A tryptophan, the only one in the site, lies on a strand of the diaminopimelate epimerase-like protein from Mycenaceae. The surface around it includes a largely nonpolar helix, a strand bearing a glutamate, and a loop with two consecutive prolines. Against this target is set a 63-residue minibinder with a helix and three strands.

The target sequence is: MSPTHLSYAIYDAFTSRRFGGNPASIVVLERDHGLTDDTLQLIGREFQLSETAFLVPLEDHTNDAPHFSIRWFTPQLEAPLCGHATLASAIHLHAAFPHLRPPYRFESRLSGQFTSWFPDVSPDALKSVSKTGRGFLVEVAESVDVANVQPDLSAIARDITGQCVITAPHTPTDTDPSRVHSRMFAPGSGINEDPVTGSAHTRIVPYWLSKWGGASILCRQVSARVGELDAVWLRDAGRVLLRGKGVKVAEGTLFI

The starting binder is: MSMKELLKKKLKFIGVDESQILEIMYFDVDDDDGIYEWYLIIYRKDGRLKLVVFVFLKKEKKN

Predicted structure:
């Protein structure tokens, strides 16, 4: 049963004076609270403060070095990281739960890794992150203009040794009949962006067809050189057949 | 021992190396029983962002 009443406290961080500093609302929840992300966002909207922080004790939580998950909501969206609201949370825990002994440890839900990879993508638009061997597959909402996303290649190179794929559903049009847009970055492997990545589609295709059903899908890699791939998932073999076209652009003779 | 060295030692005890630290914030909190130093440390471990807050007594108030 989800709770019908929640206790909260409001703290002004970076000030010793009330009504100054940076205000945050702090809500401590039980592990099995059952509240939806939509409800948490509505609570953040109701407070209309810089942030609302929700704390949930983790399974290994004890009174010494207490351990919480923490999530931060502005009135509009879930933030990937908020230092002042985390500080306010610790102050609240110290005052309201004096049996807890610092340090206070917090785990972010939105891993700073994937939000640091794509800093111009709103957290609301991030749908999922899946580990794909030494790489990751990041699904974003259809509303994201994947072709114009600005990746942080240094952050990707630091965190990922394999392929970092960003992918989104696409509603087919007369000029773009594809059902999926994607891009691939592998700066940790020396490839900042690969214009058309056949091997990435061996992961992209099963991901989408597992969600949508069917055996085939038309994909578009929306790099600067655009790649189009007609893919078939051979489920019994565990393989993806990629069909594309090529055209001769030039020929010549190399003297050695 | 400097405060920076003390923090590194406390972080190492909980398994956090200096190279993993992204940000340190520090301030004093004036409470009824004393003035406390609070440190917020943002660090990266096992591919994730984590935050830890240390608190220690700077100055005791008599009451």
């Amino acid at each position: 049963m989800s709770p019908t009443h929640l206790s909260y406290a409001i703290y002004d961080a970076f000030t010793s004076r009330r009504f100054g500093g940076n205000p945050a609302s702090i809500v401590v929840l039980e592990r099995d609270h059952g509240l939806t992300d939509d409800t948490l966002q509505l609570i953040g909207r109701e407070f209309q403060l810089s942030e609302t922080a929700f704390l949930v004790p983790l399974e290994d939580h004890t009174n010494d070095a207490p351990h919480f998950s923490i999530r931060w909501f502005t009135p509009q969206l879930e933030a990937p990281l908020c230092g002042h609201a985390t500080l306010a949370s610790a102050i609240h825990l110290h005052a309201a739960f004096p049996h807890l002994r610092p340090p206070y440890r917090f785990e972010s839900r939105l891993s700073g890794q994937f939000t640091s990879w794509f800093p111009d993508v709103s957290p609301d638009a991030l749908k999922s992150v899946s580990k794909t061997g030494r790489g990751f597959l990041v699904e974003v909402a259809e509303s994201v203009d994947v072709a114009n996303v600005q990746p942080d290649l240094s952050a990707i190179a630091r965190d990922i040794t394999g392929q970092c794929v960003i992918t989104a559903p696409h509603t087919p049009t007369d000029t773009d009949p594809s059902r999926v847009h994607s891009r691939m970055f592998a700066p940790g492997s020396g490839i900042n962006e690969d214009p058309v990545t056949g091997s990435a589609h061996t992961r992209i295709v099963p991901y989408w067809l597992s969600k949508w059903g069917g055996a085939s899908i038309l994909c578009r890699q929306v790099s600067a050189r655009v790649g189009e791939l007609d893919a078939v998932w051979l489920r019994d073999a565990g393989r993806v057949l990629l069909r594309g076209k090529g055209v001769k652009v030039a020929e010549g003779t190399l003297f050695i | 021992m400097s405060m920076k060295e003390l923090l590194k030692k406390k972080l190492k005890f909980i398994g956090v190396d200096e190279s993993q630290i992204l940000e340190i914030m520090y301030f004093d909190v004036d409470d009824d029983d004393g003035i406390y130093e609070w440190y917020l440390i943002i660090y990266r471990k096992d591919g994730r962002l984590k935050l830890v807050v240390f608190v220690f007594l700077k100055k005791e108030k008599k009451n």

All structures and outcomes here are computed predictions, not measurements. Each variant is made from, and compared with, the reference, meaning the best design up to that point.

The first variant, p.Trp38Phe, alters a residue on the binder's second strand that rests against Ala90, Ile91 and His94 of the target helix. Relative to the reference, the change makes the predicted interaction stronger, and it is carried forward. Phe38 keeps all three partners. Binder Met25 gains contact with target Gly83 and Leu87, and binder Phe27 with target Ala13, although binder Leu49 loses a backbone hydrogen bond to target Ser108. The smaller ring may let the neighbouring strand settle closer.

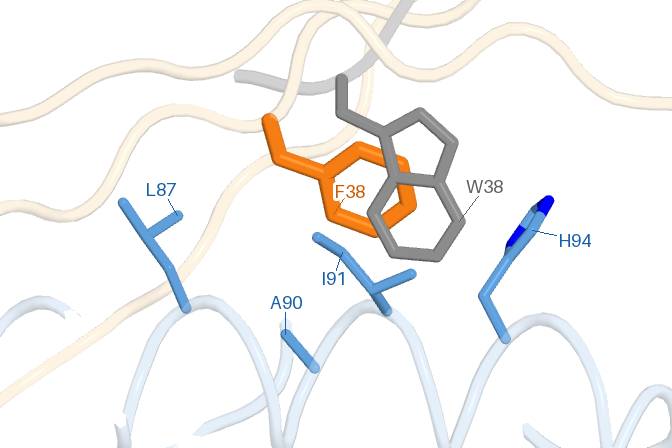
The p.Trp38Phe change beside target Leu87, Ala90, Ile91 and His94, with the old side chain gray, the new one orange and target residues blue. Only one of the repeated predictions is pictured each time, with dashes for its possible hydrogen bonds; the text counts only contacts that most of the models share.

In p.Phe38His/p.Leu51Glu, that same ring is replaced along with third-strand Leu51, which touches target Trp72, Thr86 and Phe106 and pairs with the Phe106 backbone. This variant is predicted to bind far more weakly than the reference and is discarded. It cannot be placed reliably on the target. Burying polar groups, especially a carboxylate, against mostly nonpolar surfaces is probably costly, but the two effects cannot be separated.

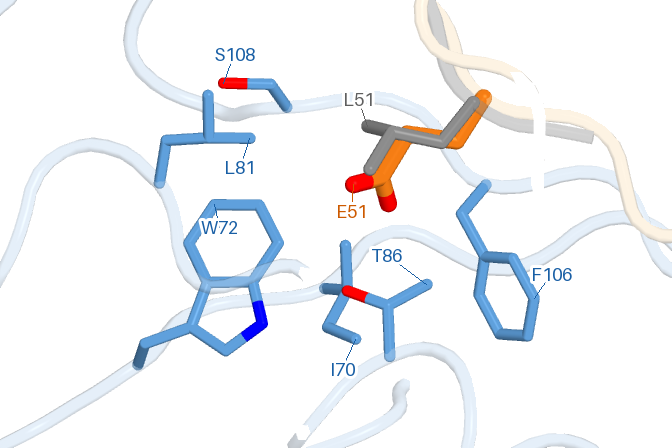
The p.Leu51Glu change, laid onto the earlier pose, near target Trp72, Leu81, Thr86 and Phe106.

The variant p.Tyr26Lys/p.Leu49Ile replaces a first-strand tyrosine that grazes target Leu87 and a third-strand leucine that meets target Leu81 and Ser111. Modelling suggests better binding, and both changes enter the reference. Lys26 remains peripheral, while Ile49 touches target Leu110 and Val129 and recovers the backbone hydrogen bond to Ser108. Isoleucine's β-branched shape may steady the strand, and lysine may suit a position at the margin, but neither can be credited alone.

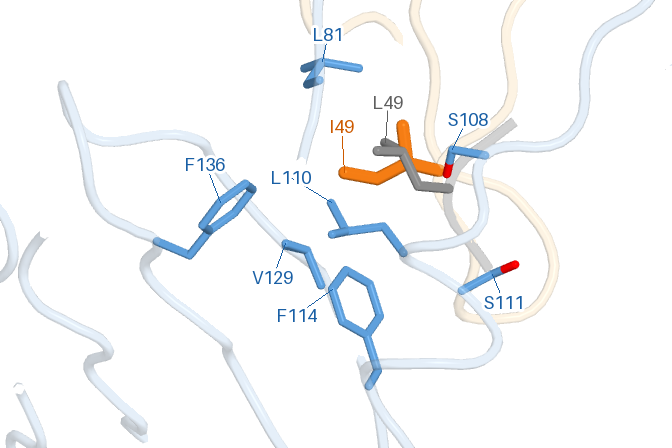
The p.Leu49Ile change among target Leu81, Ser108, Leu110, Ser111 and Val129.

The single change p.Met25Val shortens a first-strand side chain that reaches target Phe14, Gly83 and Leu87. It leaves predicted binding about as it is, and Met25 stays. Val25 only brushes target Leu87, so methionine's reach appears to add little here, or its loss is offset by valine's preference for strands.

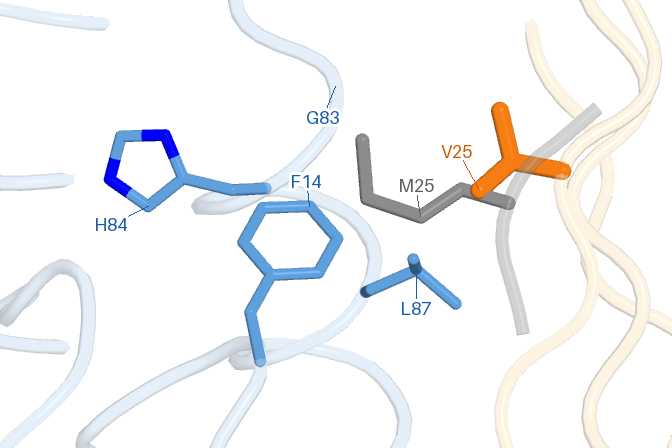
The p.Met25Val change beside target Phe14, Gly83, His84 and Leu87.

In p.Ile49Leu/p.Lys50Glu, the isoleucine against target Leu110 and Val129 reverts, and the lysine that forms a salt bridge with target Glu107 becomes acidic. Once these changes are introduced, the modelled interaction weakens, and the reference stands. Leu49 keeps the bond to target Ser108 and touches Ser111, while Glu50 merely skims target Phe106. Exchanging an ion pair for like charges is a plausible cause, though the reversion may contribute. A new salt bridge from binder Arg44 to target Asp124 evidently does not compensate.

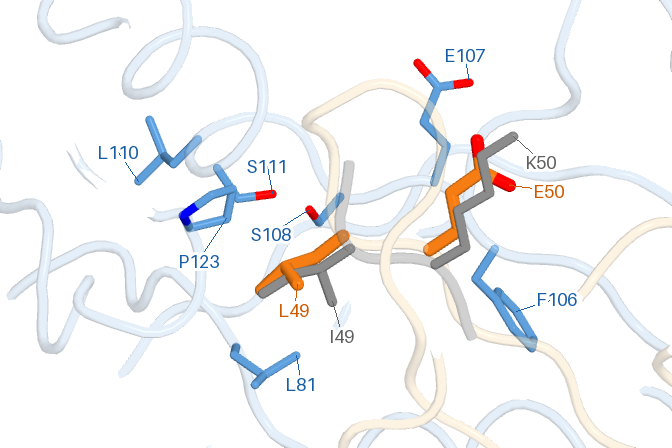
The p.Ile49Leu/p.Lys50Glu changes near target Phe106, Glu107, Ser108 and Ser111.

The variant p.Met25Val/p.Lys26Phe again removes the methionine lying on target Phe14, Gly83 and Leu87, now with the adjacent lysine at the fringe of Leu87. Relative to the reference, the pair makes the predicted interaction weaker and is dropped. Val25 scarcely reaches the target, and Phe26 finds no lasting partner. Since p.Met25Val alone is neutral, suspicion falls on Phe26, alone or in combination, perhaps because its nonpolar ring is left exposed.

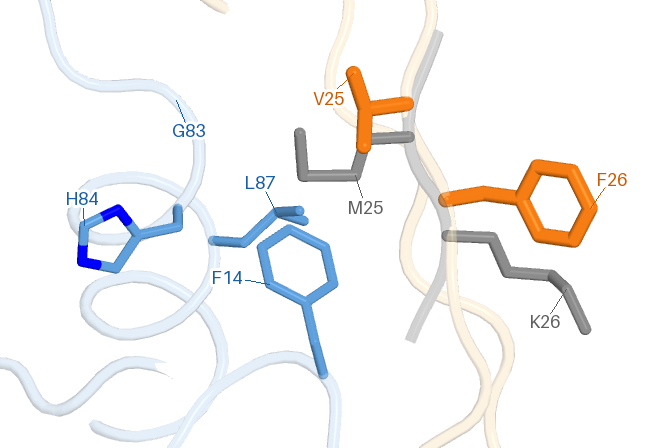
The p.Met25Val/p.Lys26Phe changes beside target Phe14, Gly83, His84 and Leu87.

Two third-strand residues change in p.Leu51Phe/p.Val55Pro. Leu51 sits among target Trp72, Leu81, Thr86, Phe106 and Ser108, and Val55 lies on target Pro102 and Tyr104. The variant is expected to bind less tightly than the reference and is not kept. Both new residues retain most of these contacts, and binder Val53 gains target Leu87, but binder Ile42 leaves target Leu81 and binder Ile49 loses its bond to Ser108. The larger ring may displace its neighbours, or proline, lacking an amide hydrogen, may disturb the strand.

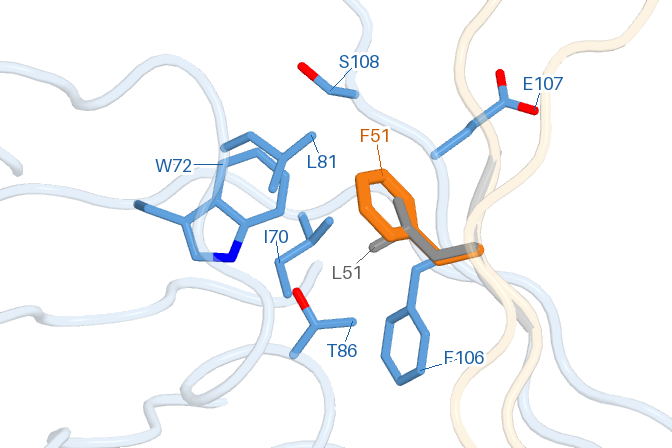
The p.Leu51Phe change among target Trp72, Leu81, Thr86 and Phe106.

On the first strand, p.Phe27Ala/p.Asp31Leu removes a ring touching target Ala13, Phe14, Leu87 and Ile91, and an aspartate at the edge of target His94. The calculation suggests better binding, and this variant becomes the reference. Ala27 retains only Leu87, Leu31 lightly meets target His94 and Ala95, and binder Met25 trades target Leu87 for His84. These sparser contacts do not explain the gain. Relief of crowding is one possibility, and leucine's greater suitability for a strand is another.

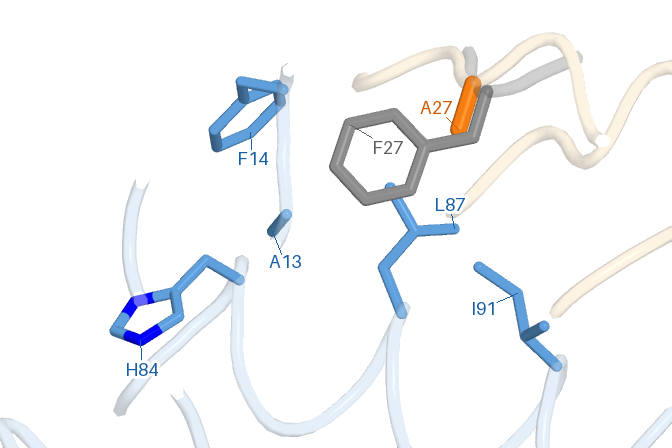
The p.Phe27Ala change beside target Ala13, Phe14, Leu87 and Ile91.

The variant p.Phe13Glu/p.Leu51Met alters a binder helix residue with no stable target contact, and the leucine enclosed by target Trp72, Leu81, Thr86 and Phe106. With both in place, the predicted interaction persists essentially unaltered, and neither is adopted. Met51 preserves the backbone pairing, giving up target Leu81 but adding Glu107 and Ser108. A flexible nonpolar chain seems an adequate substitute for leucine in this pocket.

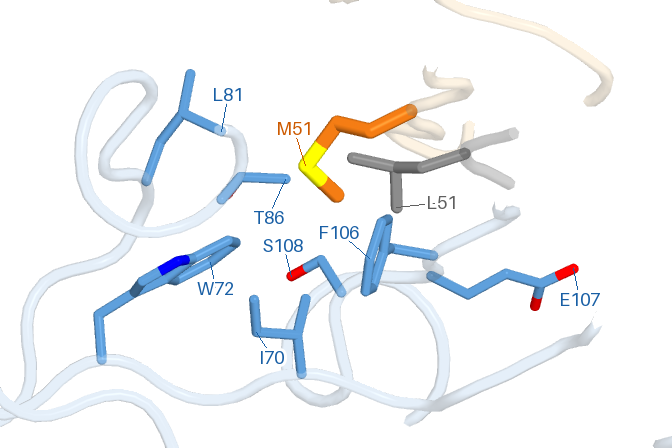
The p.Leu51Met change among target Trp72, Leu81, Thr86, Phe106, Glu107 and Ser108.

In p.Arg44Thr/p.Val55Ile, the valine on target Pro102 and Tyr104 grows by one carbon. Also replaced is second-strand Arg44, which hydrogen-bonds to the backbone of target Pro123 and lies against Asp124. Relative to the reference, these changes make the computed interaction weaker and are set aside. Thr44 meets target Phe114, Ile55 additionally reaches target His94, and binder Ile49 exchanges target Ser108 and Ser111 for Phe136. Added bulk at position 55 may nudge the third strand, although this variant does not isolate it.

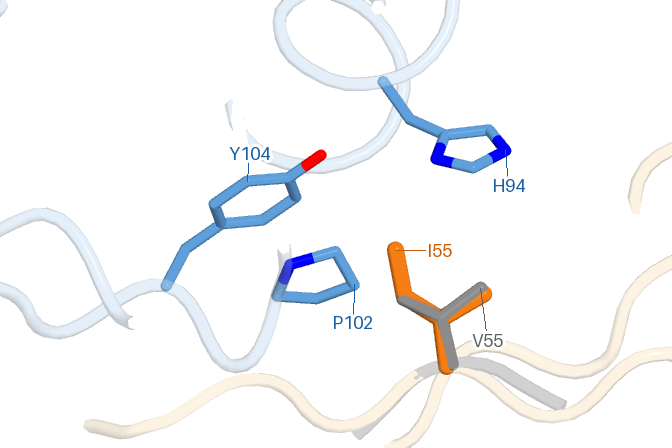
The p.Val55Ile change near target His94, Pro102 and Tyr104, with the old binder laid onto the new pose.

The variant p.Ile14Ala/p.Leu22Ile affects the binder's helix and first strand, at residues without persistent target contacts. It and the reference are predicted to bind about equally, so the reference remains. Neither new residue engages the target. Binder Ile49 loses its hydrogen bond to target Ser108, which suggests that this bond is not decisive.

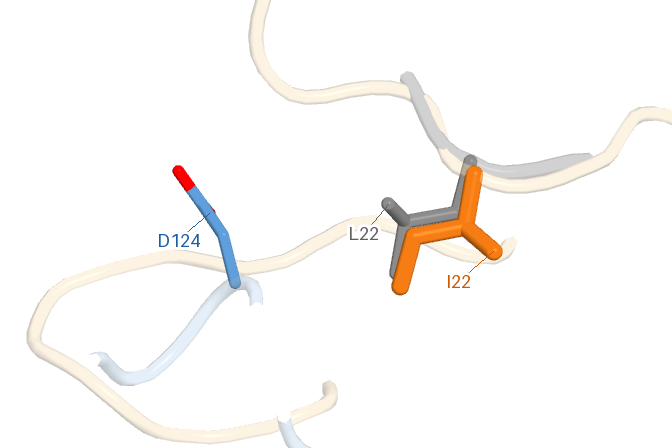
The p.Leu22Ile change with target Asp124.

In p.Arg44Ala/p.Gly47Ser, the arginine against target Pro123 and Asp124 is truncated, and a loop glycine grazing target Thr115 and Pro123 acquires a side chain. Together they leave predicted binding much as it is and are not retained. Ala44 makes no regular contact, Ser47 skirts target Gly112 and Thr115, and binder Ile49 gains target Phe114. The arginine's contacts therefore appear dispensable, unless these small additions mask their loss.

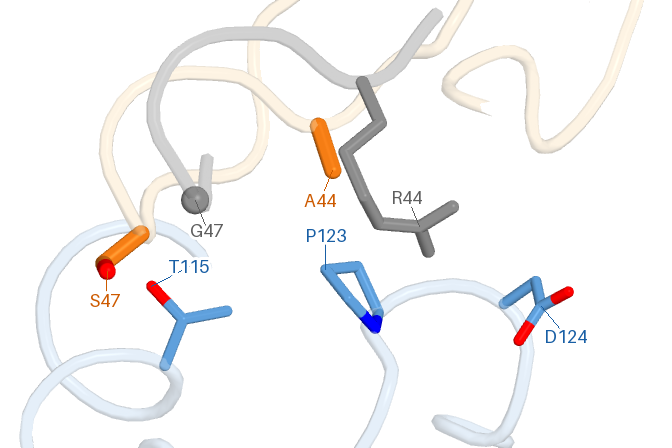
The p.Arg44Ala/p.Gly47Ser changes near target Thr115, Pro123 and Asp124.

The variant p.Arg44Leu/p.Val55Tyr replaces the same arginine and puts an aromatic ring where valine meets target Pro102 and Tyr104. Modelling suggests much poorer binding, and the reference is unchanged. Leu44 touches target Phe114, and Tyr55 adds a hydrogen bond to target His94. However, the binder shifts, and its Met25, Ile42 and Ile49 lose their links to target His84, Leu81 and Ser108, respectively. Given the apparent tolerance of Ala44, tyrosine's bulk is the likelier cause.

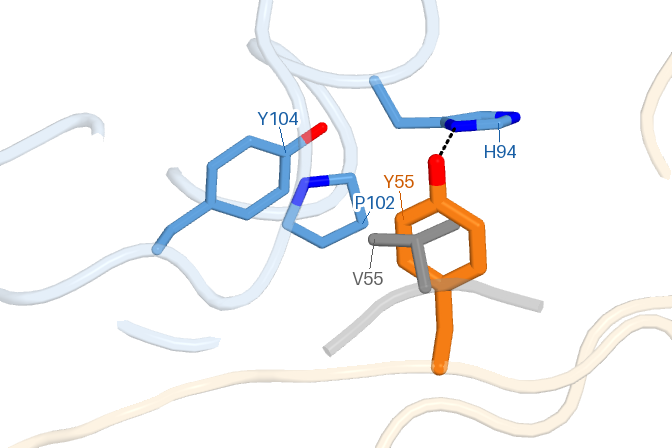
The p.Val55Tyr change beside target His94, Pro102 and Tyr104.

The change p.Ile21Val trims a binder loop residue that has no regular partner on the target. Once it is introduced, the modelled interaction stays about the same, and Ile21 is kept. Val21 is likewise outside the interface, which probably accounts for the result, although binder Met25 regains target Leu87.

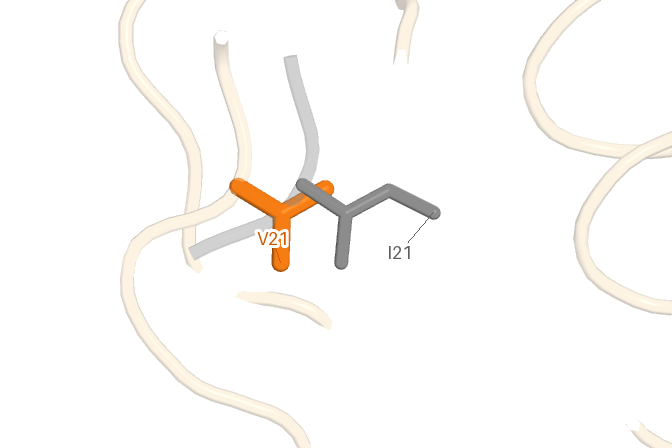
The p.Ile21Val change, with no target residue close enough to be drawn.

In p.Arg44Pro/p.Val53Leu, the arginine beside target Pro123 and Asp124 is replaced along with a third-strand valine that touches target Ala90 and pairs with the Tyr104 backbone. Relative to the reference, the changes make the predicted interaction far weaker and are rejected. Leu53 keeps both contacts and adds target Leu87, while Pro44 meets target Val129. Binder Leu22 and Glu23 now reach target Lys131, but contacts with target His84, Ser108 and Ser111 are lost. Proline may distort the second strand, leucine may crowd the target helix, or both.

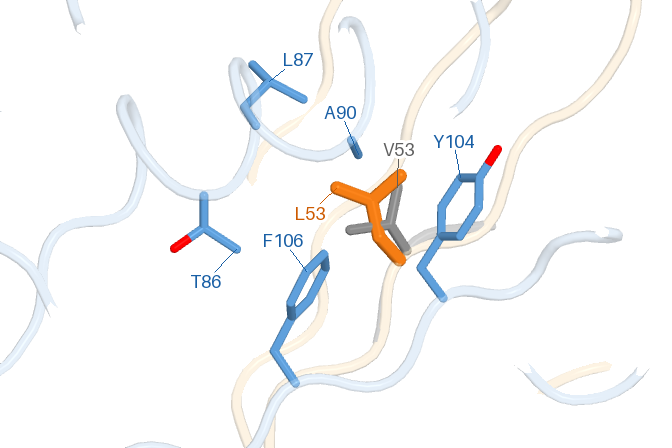
The p.Val53Leu change near target Leu87, Ala90 and Tyr104, with the old binder laid onto the new pose.

The best design overall is p.Tyr26Lys/p.Phe27Ala/p.Asp31Leu/p.Trp38Phe/p.Leu49Ile. It is predicted to bind far better than the starting binder, and its interface is modelled with confidence.

Its sequence is: MSMKELLKKKLKFIGVDESQILEIMKADVDLDDGIYEFYLIIYRKDGRIKLVVFVFLKKEKKN

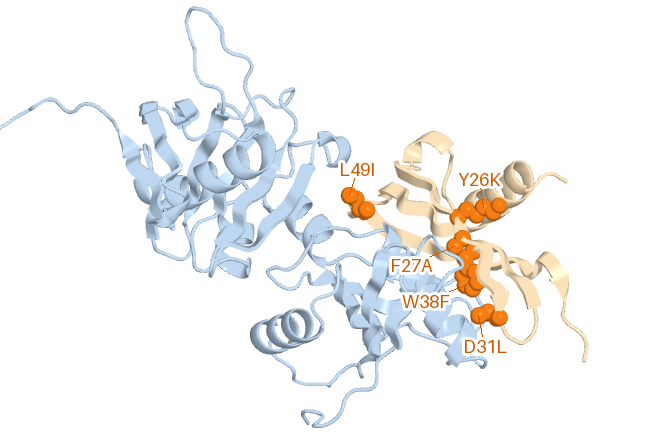
The whole final complex, with the target pale blue, the binder pale orange and side chains that differ from the start as orange spheres.

For this target, the predictions favor a binder strand that pairs through positions 51 and 53 with the backbone of target Phe106 and Tyr104, while the rest of the sheet covers the target helix. Binder position 51 suits leucine or methionine against target Trp72, and position 38 suits phenylalanine over tryptophan. Binder Leu40 and Ile42, never varied, complete this nonpolar face. The preferred design also has compact valines at 53 and 55, isoleucine at 49, and lysine at 50 opposite target Glu107. Its Lys26, Ala27 and Leu31 are favored too, though, like the third-strand preferences, only on the evidence of paired changes.

The predictions disfavor variants that put polar residues at binder positions 38 and 51, an acid at 50, phenylalanine at 26, proline within a strand, or larger side chains at 53 and 55. Across the series, a close fit with moderately sized side chains appears to matter more than additional contacts.